The starting design was a 72-residue helical minibinder against a BTB domain-containing protein from Panagrolaimus.

Target sequence (possibly a single domain): MKESIENKVQIIDFSFKIVETGIKMIYHCNFETSLSIDNLMKLLQFFDKYNIPSLKDKIEPLLIAQISAANVCRLTNASILSNSLKLKKECMEFMEKSFASKTPLNDIKILDNSVLVQILQNSFYKIVETQ

Starting binder: NDDDDSEDDKDITQAALAMLVRLAKGNPSKEEIKKYSPETRKLLAKLLKKVGKEIGIEGHPKYKMILSMLEQ

Here is the predicted structure of the unmutated complex.
């Protein structure tokens, strides 16, 4: 099966602990609440890669609740890697408020360039939510 | 290594983009812009022109104001 080879490559990209935790969540429907933000980001990427949106949907609120100036740049990158539009939207809103209030953001230089371009564009022609 | 110039270009572009975002979101002043070397201001102006054309902001009055400060 072609996916077994592709899965093997993607599993190599994830630590054994992340793979084990993800598999336990798939088969036992148990949701661990003590996971670090780094592990939650890795699980988000894992569930996106293996197309498990129900578990991805459970990880997203936990990451959103932890958005801060200390981690928003890392979380934004993680949202892009994991195709999480919900997390990305919340991170973008936080960063735009932080720039407007002149609040410094940790690790801004690691931010994906596409995000900086979008924030730049929003500084001139802001796309306003109509609802 | 000329074949691996992408690393240097990416780092410079990202830093310059972050600087442009801070200028566009804040109230840029001549004092703030004078903190940059003439070479940095030239890089920022070049990048603002390139990215500004791609994302359609050249007509905005703030674009012209920031560009004129960078090029003075």
């Amino acid at each position: 099966m072609k996916e077994s080879i592709e899965n093997k490559v993607q599993i190599i990209d994830f630590s054994f602990k992340i793979v084990e935790t993800g598999i336990k969540m798939i088969y036992h429907c148990n949701f661990e609440t003590s996971l670090s933000i780094d592990n939650l980001m890795k699980l988000l990427q894992f569930f996106d890669k293996y197309n498990i949106p129900s578990l991805k949907d459970k990880i997203e609120p936990l990451l959103i609740a932890q958005i801060s100036a200390a981690n928003v740049c890392r979380l934004t990158n993680a949202s892009i890697l994991s195709n999480s539009l919900k997390l990305k939207k919340e991170c973008m809103e936080f960063m735009e408020k932080s720039f407007a209030s002149k609040t410094p953001l940790n690790d801004i230089k690691i931010l994906d360039n596409s995000v900086l371009v979008q924030i730049l564009q929003n500084s001139f022609y802001k796309i306003v939510e109509t609802q | 290594n000329d074949d691996d110039d992408s690393e240097d270009d990416k780092d410079i572009t990202q830093a310059a983009l972050a600087m442009l975002v801070r200028l566009a979101k804040g109230n840029p002043s001549k004092e703030e812009i004078k903190k940059y070397s003439p070479e940095t201001r030239k890089l920022l102006a070049k990048l603002l022109k390139k990215v500004g054309k791609e994302i359609g902001i050249e007509g905005h009055p703030k674009y012209k104001m920031i560009l004129s400060m960078l090029e003075q």

All structures and outcomes here were computed, and none was measured in an assay.

Binder helix 1 lay across target Phe99, Leu116, Val117, Ile119 and Leu120. Helix 3 also met Val117 and Leu120, while the following loop and helix 4 gathered around target Phe124. Changes always refer to the binder, and residues numbered above 72 are the target's. Each variant was made from the reference, the best design up to that point.

## Variant 1: T13I/Q14K

Binder Thr13 grazed target Asn113, while Gln14 touched Lys109 and Asn113 and hydrogen-bonded to the Lys109 and Leu111 backbones. Predicted affinity rose, and both changes were kept. Lys14 retained the Leu111 bond, traded the Lys109 bond for one to Asn113, and reached Leu116. Ile13 remained marginal, so lysine seemed the likelier contributor, though it was not tested alone.

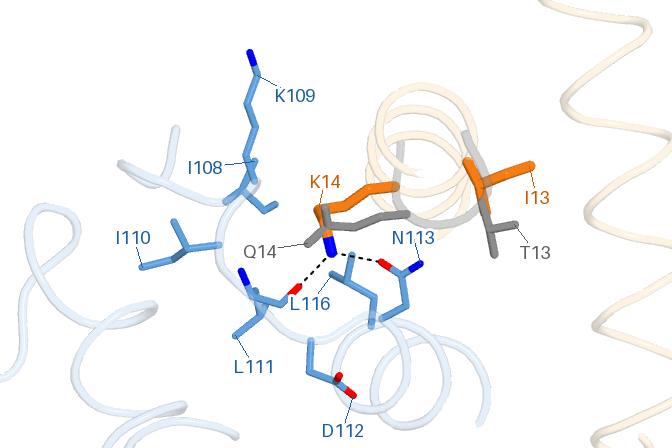
Q14K/T13I beside target Lys109, Leu111, Asn113 and Leu116, with old side chains gray, new ones orange and target residues blue. Dashes in these pictures mark polar contacts in a single prediction; only those that persist from model to model count as bonds in the text.

## Variant 2: K14Y/G56E

Binder Lys14 bonded to target Leu111 and Asn113, and loop residue Gly56 brushed Tyr125. The pair produced much weaker predicted binding. No reliable pose emerged, perhaps because tyrosine could not reproduce lysine's bonds or the loop needed glycine's flexibility.

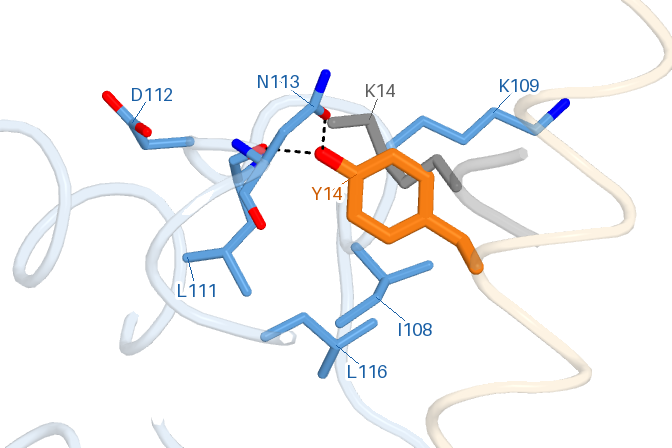
K14Y beside target Lys109, Leu111 and Asn113.

## Variant 3: V21F/Y63L

Binder Val21 sat against target Phe99, Ile119 and Leu120, and Tyr63 against Phe124. The prediction was a large regression from the reference. The binder could not be placed with confidence; phenylalanine may have overfilled the space that valine occupied.

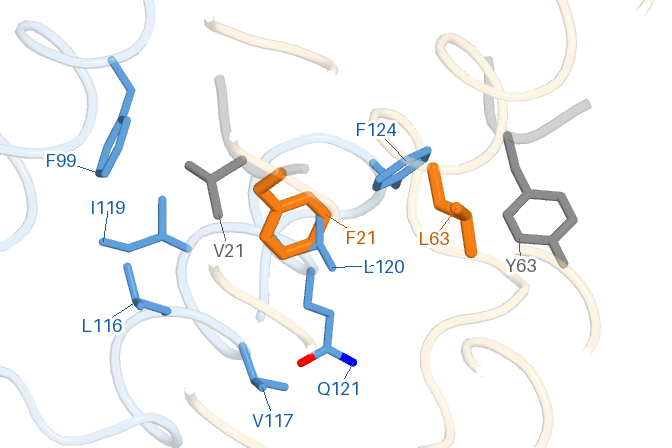
V21F/Y63L laid onto the earlier pose, near target Phe99, Leu120 and Phe124.

## Variant 4: L17Y/A18L/G56R/H60F

Binder Leu17 rested on target Asn113, Leu116 and Val117, and Ala18 skimmed Phe99, Ile108 and Leu116. Gly56 brushed Tyr125, while His60 hydrogen-bonded with Phe124 and Tyr125. Adding these changes was expected to make binding far weaker. With four side chains enlarged and the pose unresolved, crowding was plausible but could not be located.

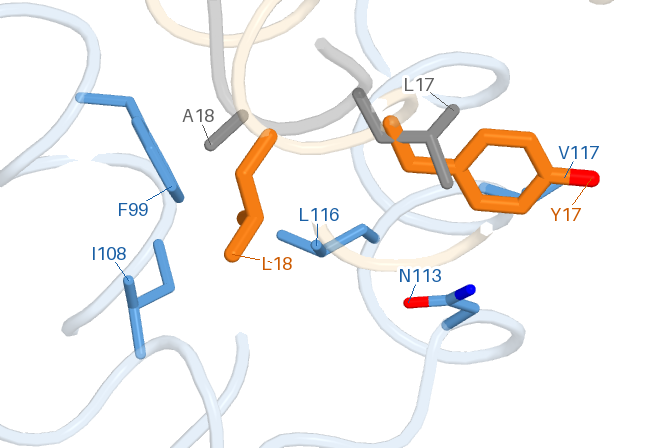
L17Y/A18L laid onto the earlier pose, near target Phe99, Leu116 and Val117.

## Variant 5: A24N/Y63H/I66F

Binder Ala24, Tyr63 and, faintly, Ile66 touched target Phe124. Modelled affinity fell sharply, leaving no dependable pose. The more polar asparagine and histidine may have made poor neighbors for that aromatic ring.

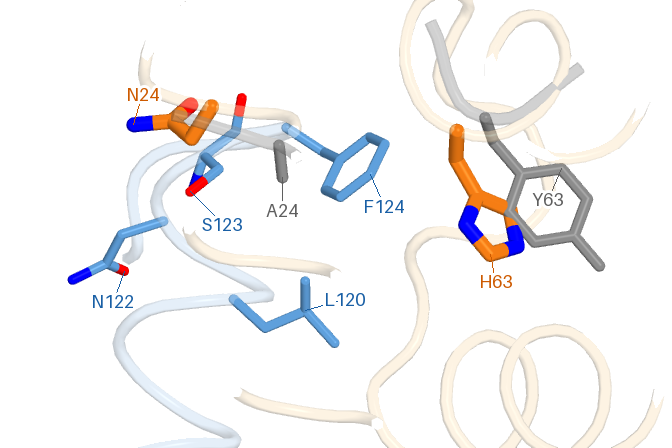
A24N/Y63H laid onto the earlier pose, near target Ser123 and Phe124.

## Variant 6: R22K/E32L

Binder Arg22 leaned on target Phe99, and Glu32 in helix 2 formed a salt bridge with Lys102. These changes produced far weaker computed binding. The pose was uncertain, but leucine could not form that salt bridge, which possibly contributed.

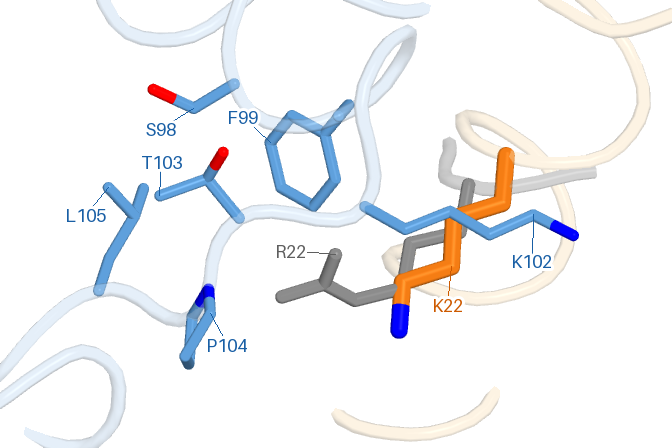
R22K beside target Phe99 and Lys102.

## Variant 7: L20N/H60Q

Binder Leu20 lightly touched target Leu120, and His60 engaged Phe124 and Tyr125. The modelled result was a large step back, without a trustworthy placement. Asparagine, polar and a poor helix former, may have unsettled helix 1.

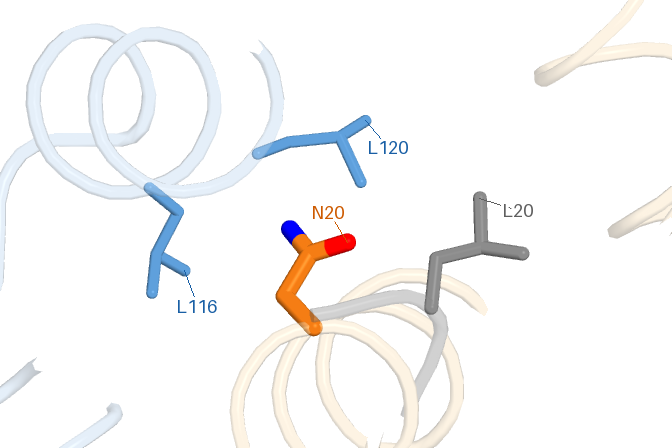
L20N laid onto the earlier pose, near target Leu116 and Leu120.

## Variant 8: A18G/V51M

Binder Ala18 skimmed target Phe99, Ile108 and Leu116, while Val51 in helix 3 met Val117. Adding the pair was predicted to weaken binding greatly. No clear pose remained; glycine may have loosened helix 1, or methionine crowded Val117.

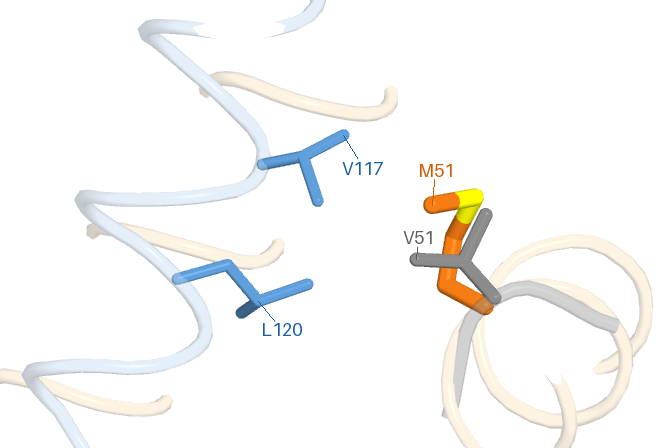
V51M beside target Val117 and Leu120.

## Variant 9: V21K/G56A

Binder Val21 lay among target Phe99, Ile119 and Leu120, and Gly56 grazed Tyr125. Predicted affinity dropped steeply, and the placement became unreliable. Burying a charge in that hydrophobic patch was a likely cost, though losing Gly56 could also have mattered.

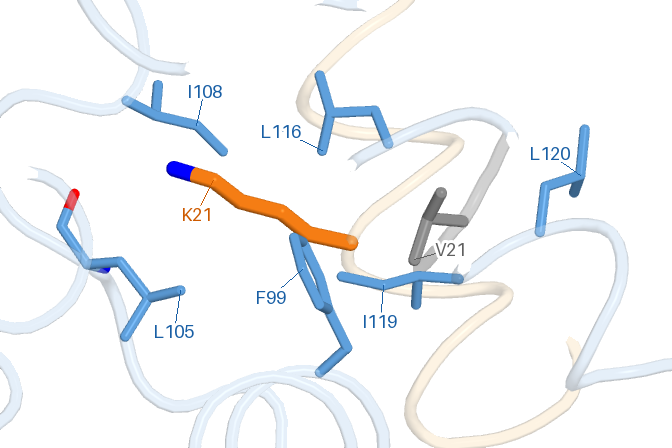
V21K laid onto the earlier pose, near target Phe99, Ile119 and Leu120.

## Variant 10: A18G/I55L/I66N

Binder Ile55 contacted target Val117, Leu120 and Gln121, whereas Ala18 only skirted the Phe99 patch and Ile66 just reached Phe124. The trio produced much weaker modelled binding and no settled pose. Glycine in helix 1 was again a suspect, but was not isolated.

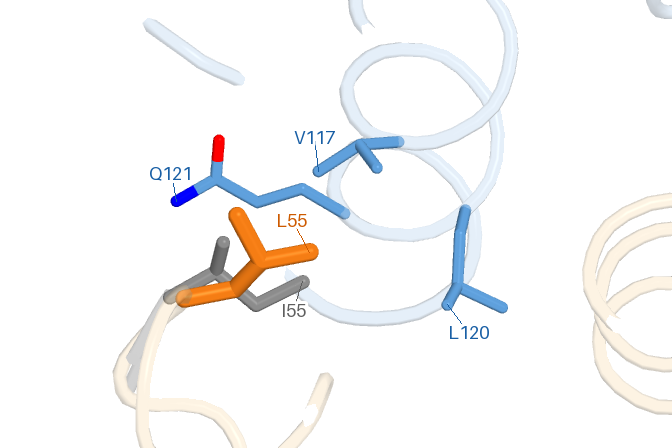
I55L laid onto the earlier pose, near target Val117, Leu120 and Gln121.

## Variant 11: V21I/R22Q/K25Y

Binder Val21, Arg22 and Lys25 all touched target Phe99, and Lys25 also met Ala100 and Ser123 and paired with Glu96 in a salt bridge. The prediction was an improvement, and this became the reference.

Ile21 added Leu116 to valine's contacts, and Gln22 shifted to Lys102. Tyr25 gave up the salt bridge but reached Val128 and bonded to the Ser123 backbone. Fuller hydrophobic coverage probably outweighed the losses, which included binder Tyr63's contact with Phe124 and His60's bond to Tyr125.

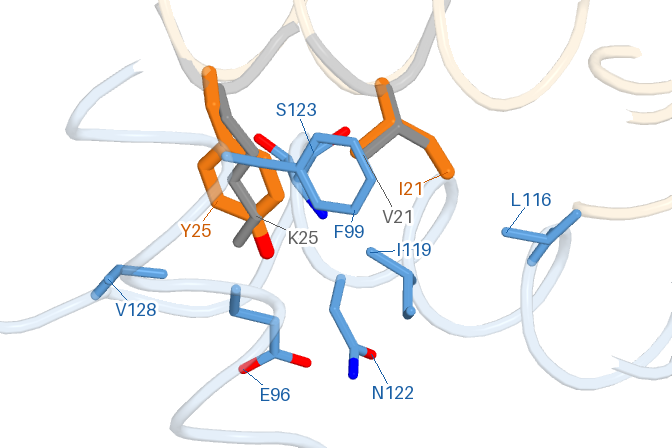
K25Y/V21I beside target Glu96, Phe99, Leu116, Ser123 and Val128.

## Variant 12: G26H/K62R

Binder Gly26, just past helix 1, had no steady partner, while Lys62 touched target Phe124 and bonded to the Ser123 backbone. Adding these changes was expected to tighten binding, and both were carried forward.

His26 bonded to the Phe99 and Ala100 backbones and rested against Ala100 and Lys102. Arg62 preserved lysine's contacts, and binder Ile66 settled onto Phe124. The new loop contacts offered a plausible explanation, though arginine's share was unknown.

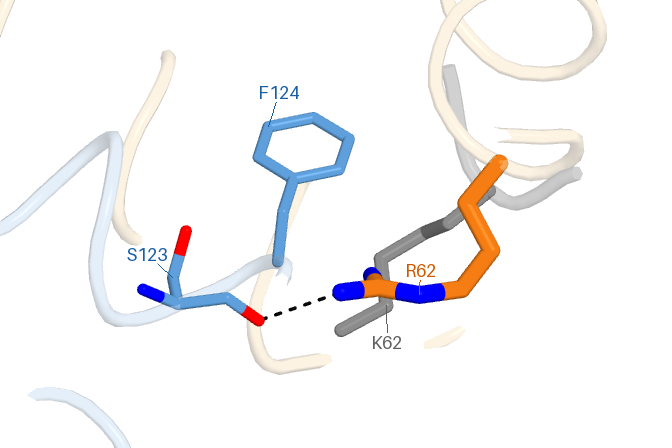
K62R beside target Ser123 and Phe124.

## Variant 13: L17E/Y25H/H26F/I57V

Binder Leu17 covered target Leu116 and Val117, Tyr25 and His26 engaged Phe99 and Ala100, and Ile57 met Gln121, Phe124 and Tyr125. Computed affinity fell far below the reference's, with no credible pose. Glutamate facing hydrophobic residues was one likely liability among the four changes.

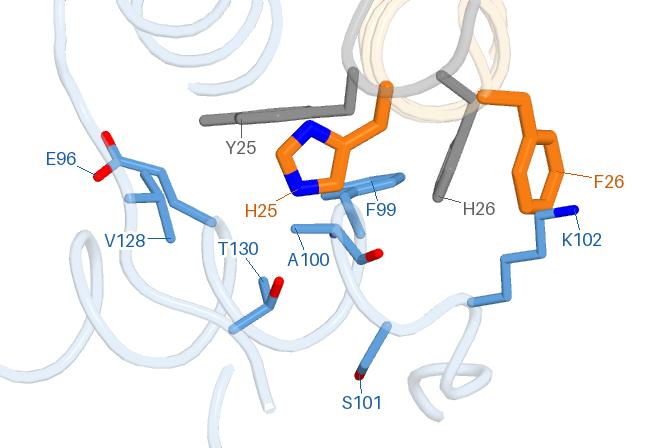
Y25H/H26F laid onto the earlier pose, near target Phe99, Ala100 and Lys102.

## Variant 14: K35A/H60N

Binder Lys35 had no stable target contact, while His60 touched Phe124 and Tyr125. The pair produced weaker predicted binding. Asn60 kept the bond to the Phe124 backbone but lost Tyr125. Although binder Leu48 gained Phe124, Ile55 and Gly56 lost hydrogen bonds to the target, suggesting a loosened loop.

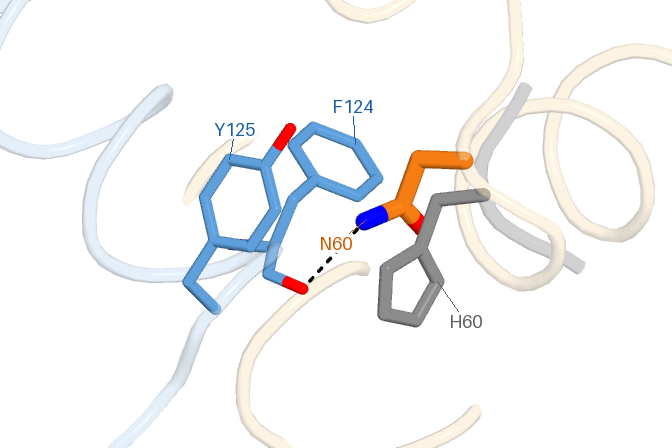
H60N beside target Phe124 and Tyr125.

## Variant 15: L20I/I21L

Binder Leu20 touched target Leu120, and Ile21 met Phe99, Leu116, Ile119 and Leu120. The computed result was a large regression. Both positions kept their partners, but binder Ala18 and Gln22 lost Phe99, and Ile66 lost Phe124. Altered branching may have shifted the helix, though the contacts hardly explained so large a drop.

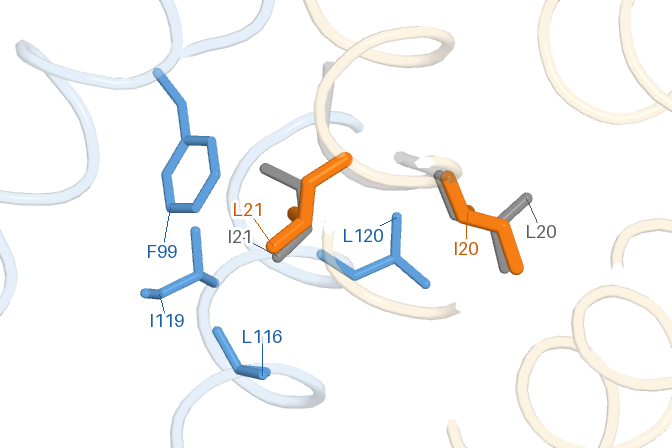
I21L/L20I beside target Phe99, Leu116, Ile119 and Leu120.

## Variant 16: Y25M/H26N/I57V

Binder Tyr25 lay against target Glu96, Phe99, Ala100 and Ser123, His26 bonded to Phe99 and Ala100, and Ile57 touched Gln121, Phe124 and Tyr125. Adding these changes was predicted to weaken binding. Met25 kept tyrosine's partners, but Asn26 lost both bonds and Val57 lost Gln121. Binder Lys14 also let go of Leu111, so the cost was probably spread across the interface.

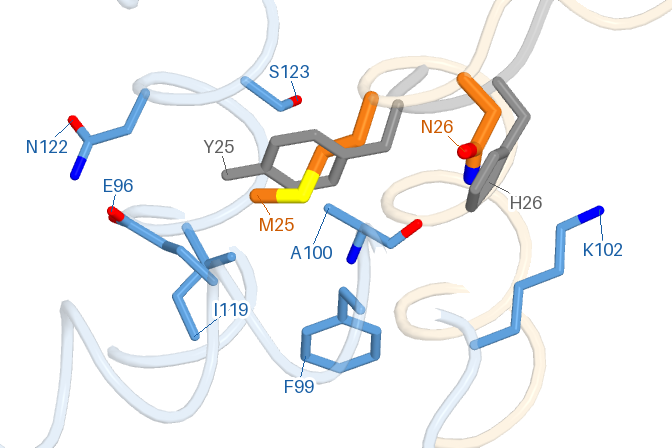
Y25M/H26N beside target Phe99, Ala100, Lys102 and Ser123.

## Variant 17: D11H/K14E/I57L/I66Q

Binder Asp11 grazed target Lys109, Lys14 bonded to Leu111 and Asn113, and Ile57 and Ile66 shared Phe124. Predicted affinity fell. The binder moved to another surface, with His11 on target Lys8, Glu14 on target Ile11, and Leu57 and Gln66 on target Tyr27. Reversing the charge at position 14 may have helped dislodge it.

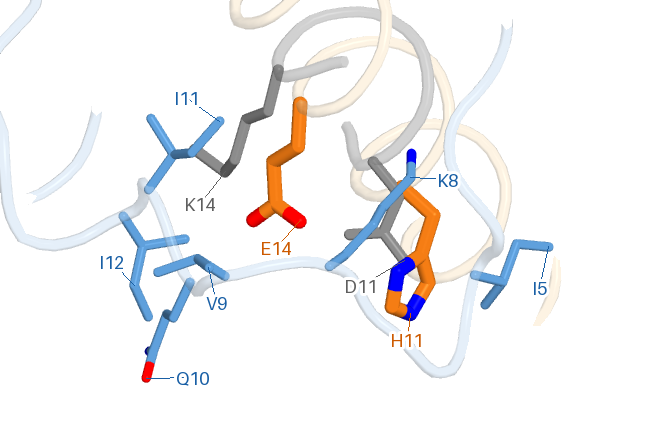
K14E/D11H with the old binder laid onto the new pose, near target Lys8 and Ile11.

## Variant 18: A18L/Y25L/N27P/H60N

Binder Ala18 and Tyr25 shared target Phe99, loop residue Asn27 had no steady partner, and His60 touched Phe124 and Tyr125. The combination produced tighter predicted binding and became the reference.

Leu18 spanned Phe99, Ile108 and Leu116, and Leu25 covered Phe99, Ala100, Ser123 and Val128. Pro27 made no lasting contact, and Asn60 kept only its bond to the Phe124 backbone. Binder Gln22 replaced His26 in bonding to Phe99. Better hydrophobic filling was a plausible cause, but A18L and H60N had each appeared in a losing variant, so neither could be credited alone.

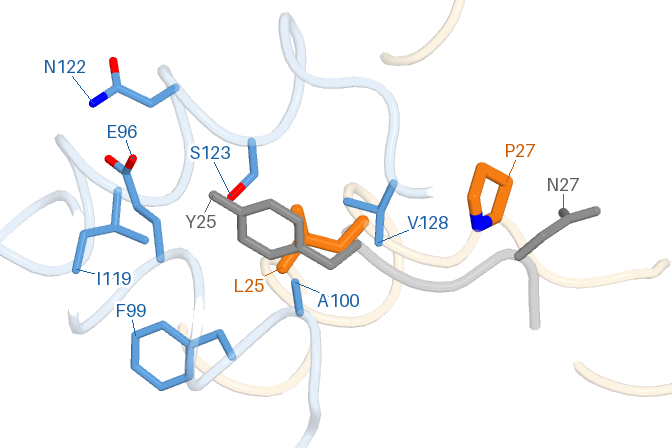
Y25L/N27P near target Phe99, Ala100, Ser123 and Val128.

## Variant 19: L18M/A24P

Binder Leu18 touched target Phe99, Ile108 and Leu116, and Ala24 met Ser123 and Phe124. The prediction was a regression from the reference. Met18 lost Leu116, and binder Arg62 lost its Ser123 bond. Pro24 kept alanine's contacts but may have strained helix 1.

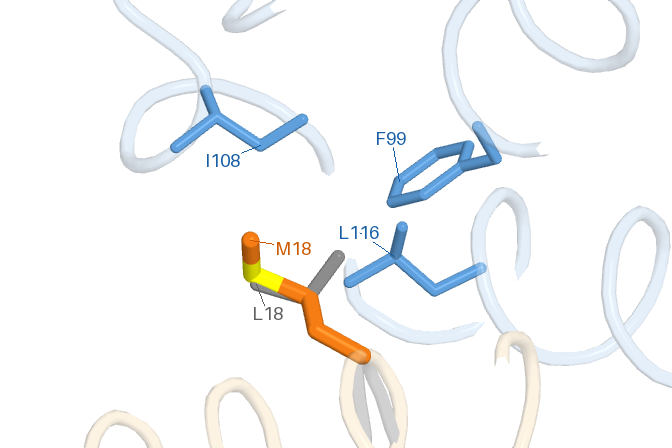
L18M beside target Phe99, Ile108 and Leu116.

## The resulting design

Variant 18 was the best overall, with a confidently modelled interface and far better predicted binding than the start. It carried T13I/Q14K/A18L/V21I/R22Q/K25L/G26H/N27P/H60N/K62R.

Final binder: NDDDDSEDDKDIIKAALLMLIQLALHPPSKEEIKKYSPETRKLLAKLLKKVGKEIGIEGNPRYKMILSMLEQ

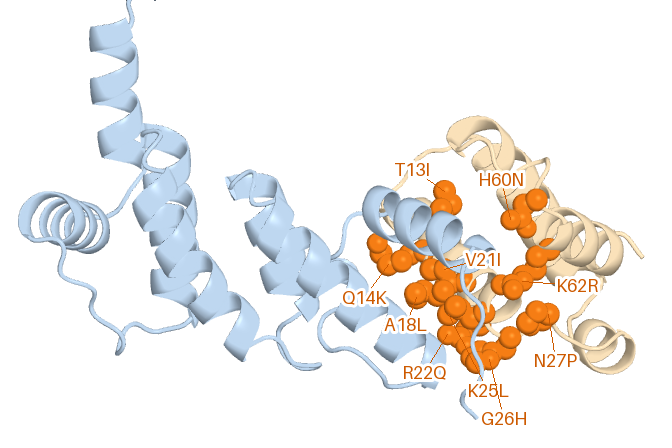
The final complex, with the target pale blue, the binder pale orange and side chains that differ from the start as orange spheres.

## What the predictions favored

The predictions favored an aliphatic face on binder helix 1, with Leu17, Leu18, Leu20, Ile21 and Leu25 covering the hydrophobic surface around target Phe99, Leu116 and Leu120. Shape seemed to matter at position 21, where every improved design had a beta-branched valine or isoleucine.

Hydrogen bonds, mostly to the target backbone, framed that face: binder Lys14 to Leu111, Gln22 to Phe99, His26 to Ala100, Asn60 to Phe124, and Arg62 to Ser123 and Lys126. Binder Val51 and Ile55 covered target Val117, while a small Ala24 and the larger hydrophobic Leu48, Ile57 and Tyr63 surrounded Phe124.

The predictions disfavored variants with charged or aromatic residues at binder positions 17 or 21, glycine, asparagine or proline in the contacting stretch of helix 1, or replacements for Lys14 or Gly56. Because every variant combined changes, these preferences for single positions remained inferences.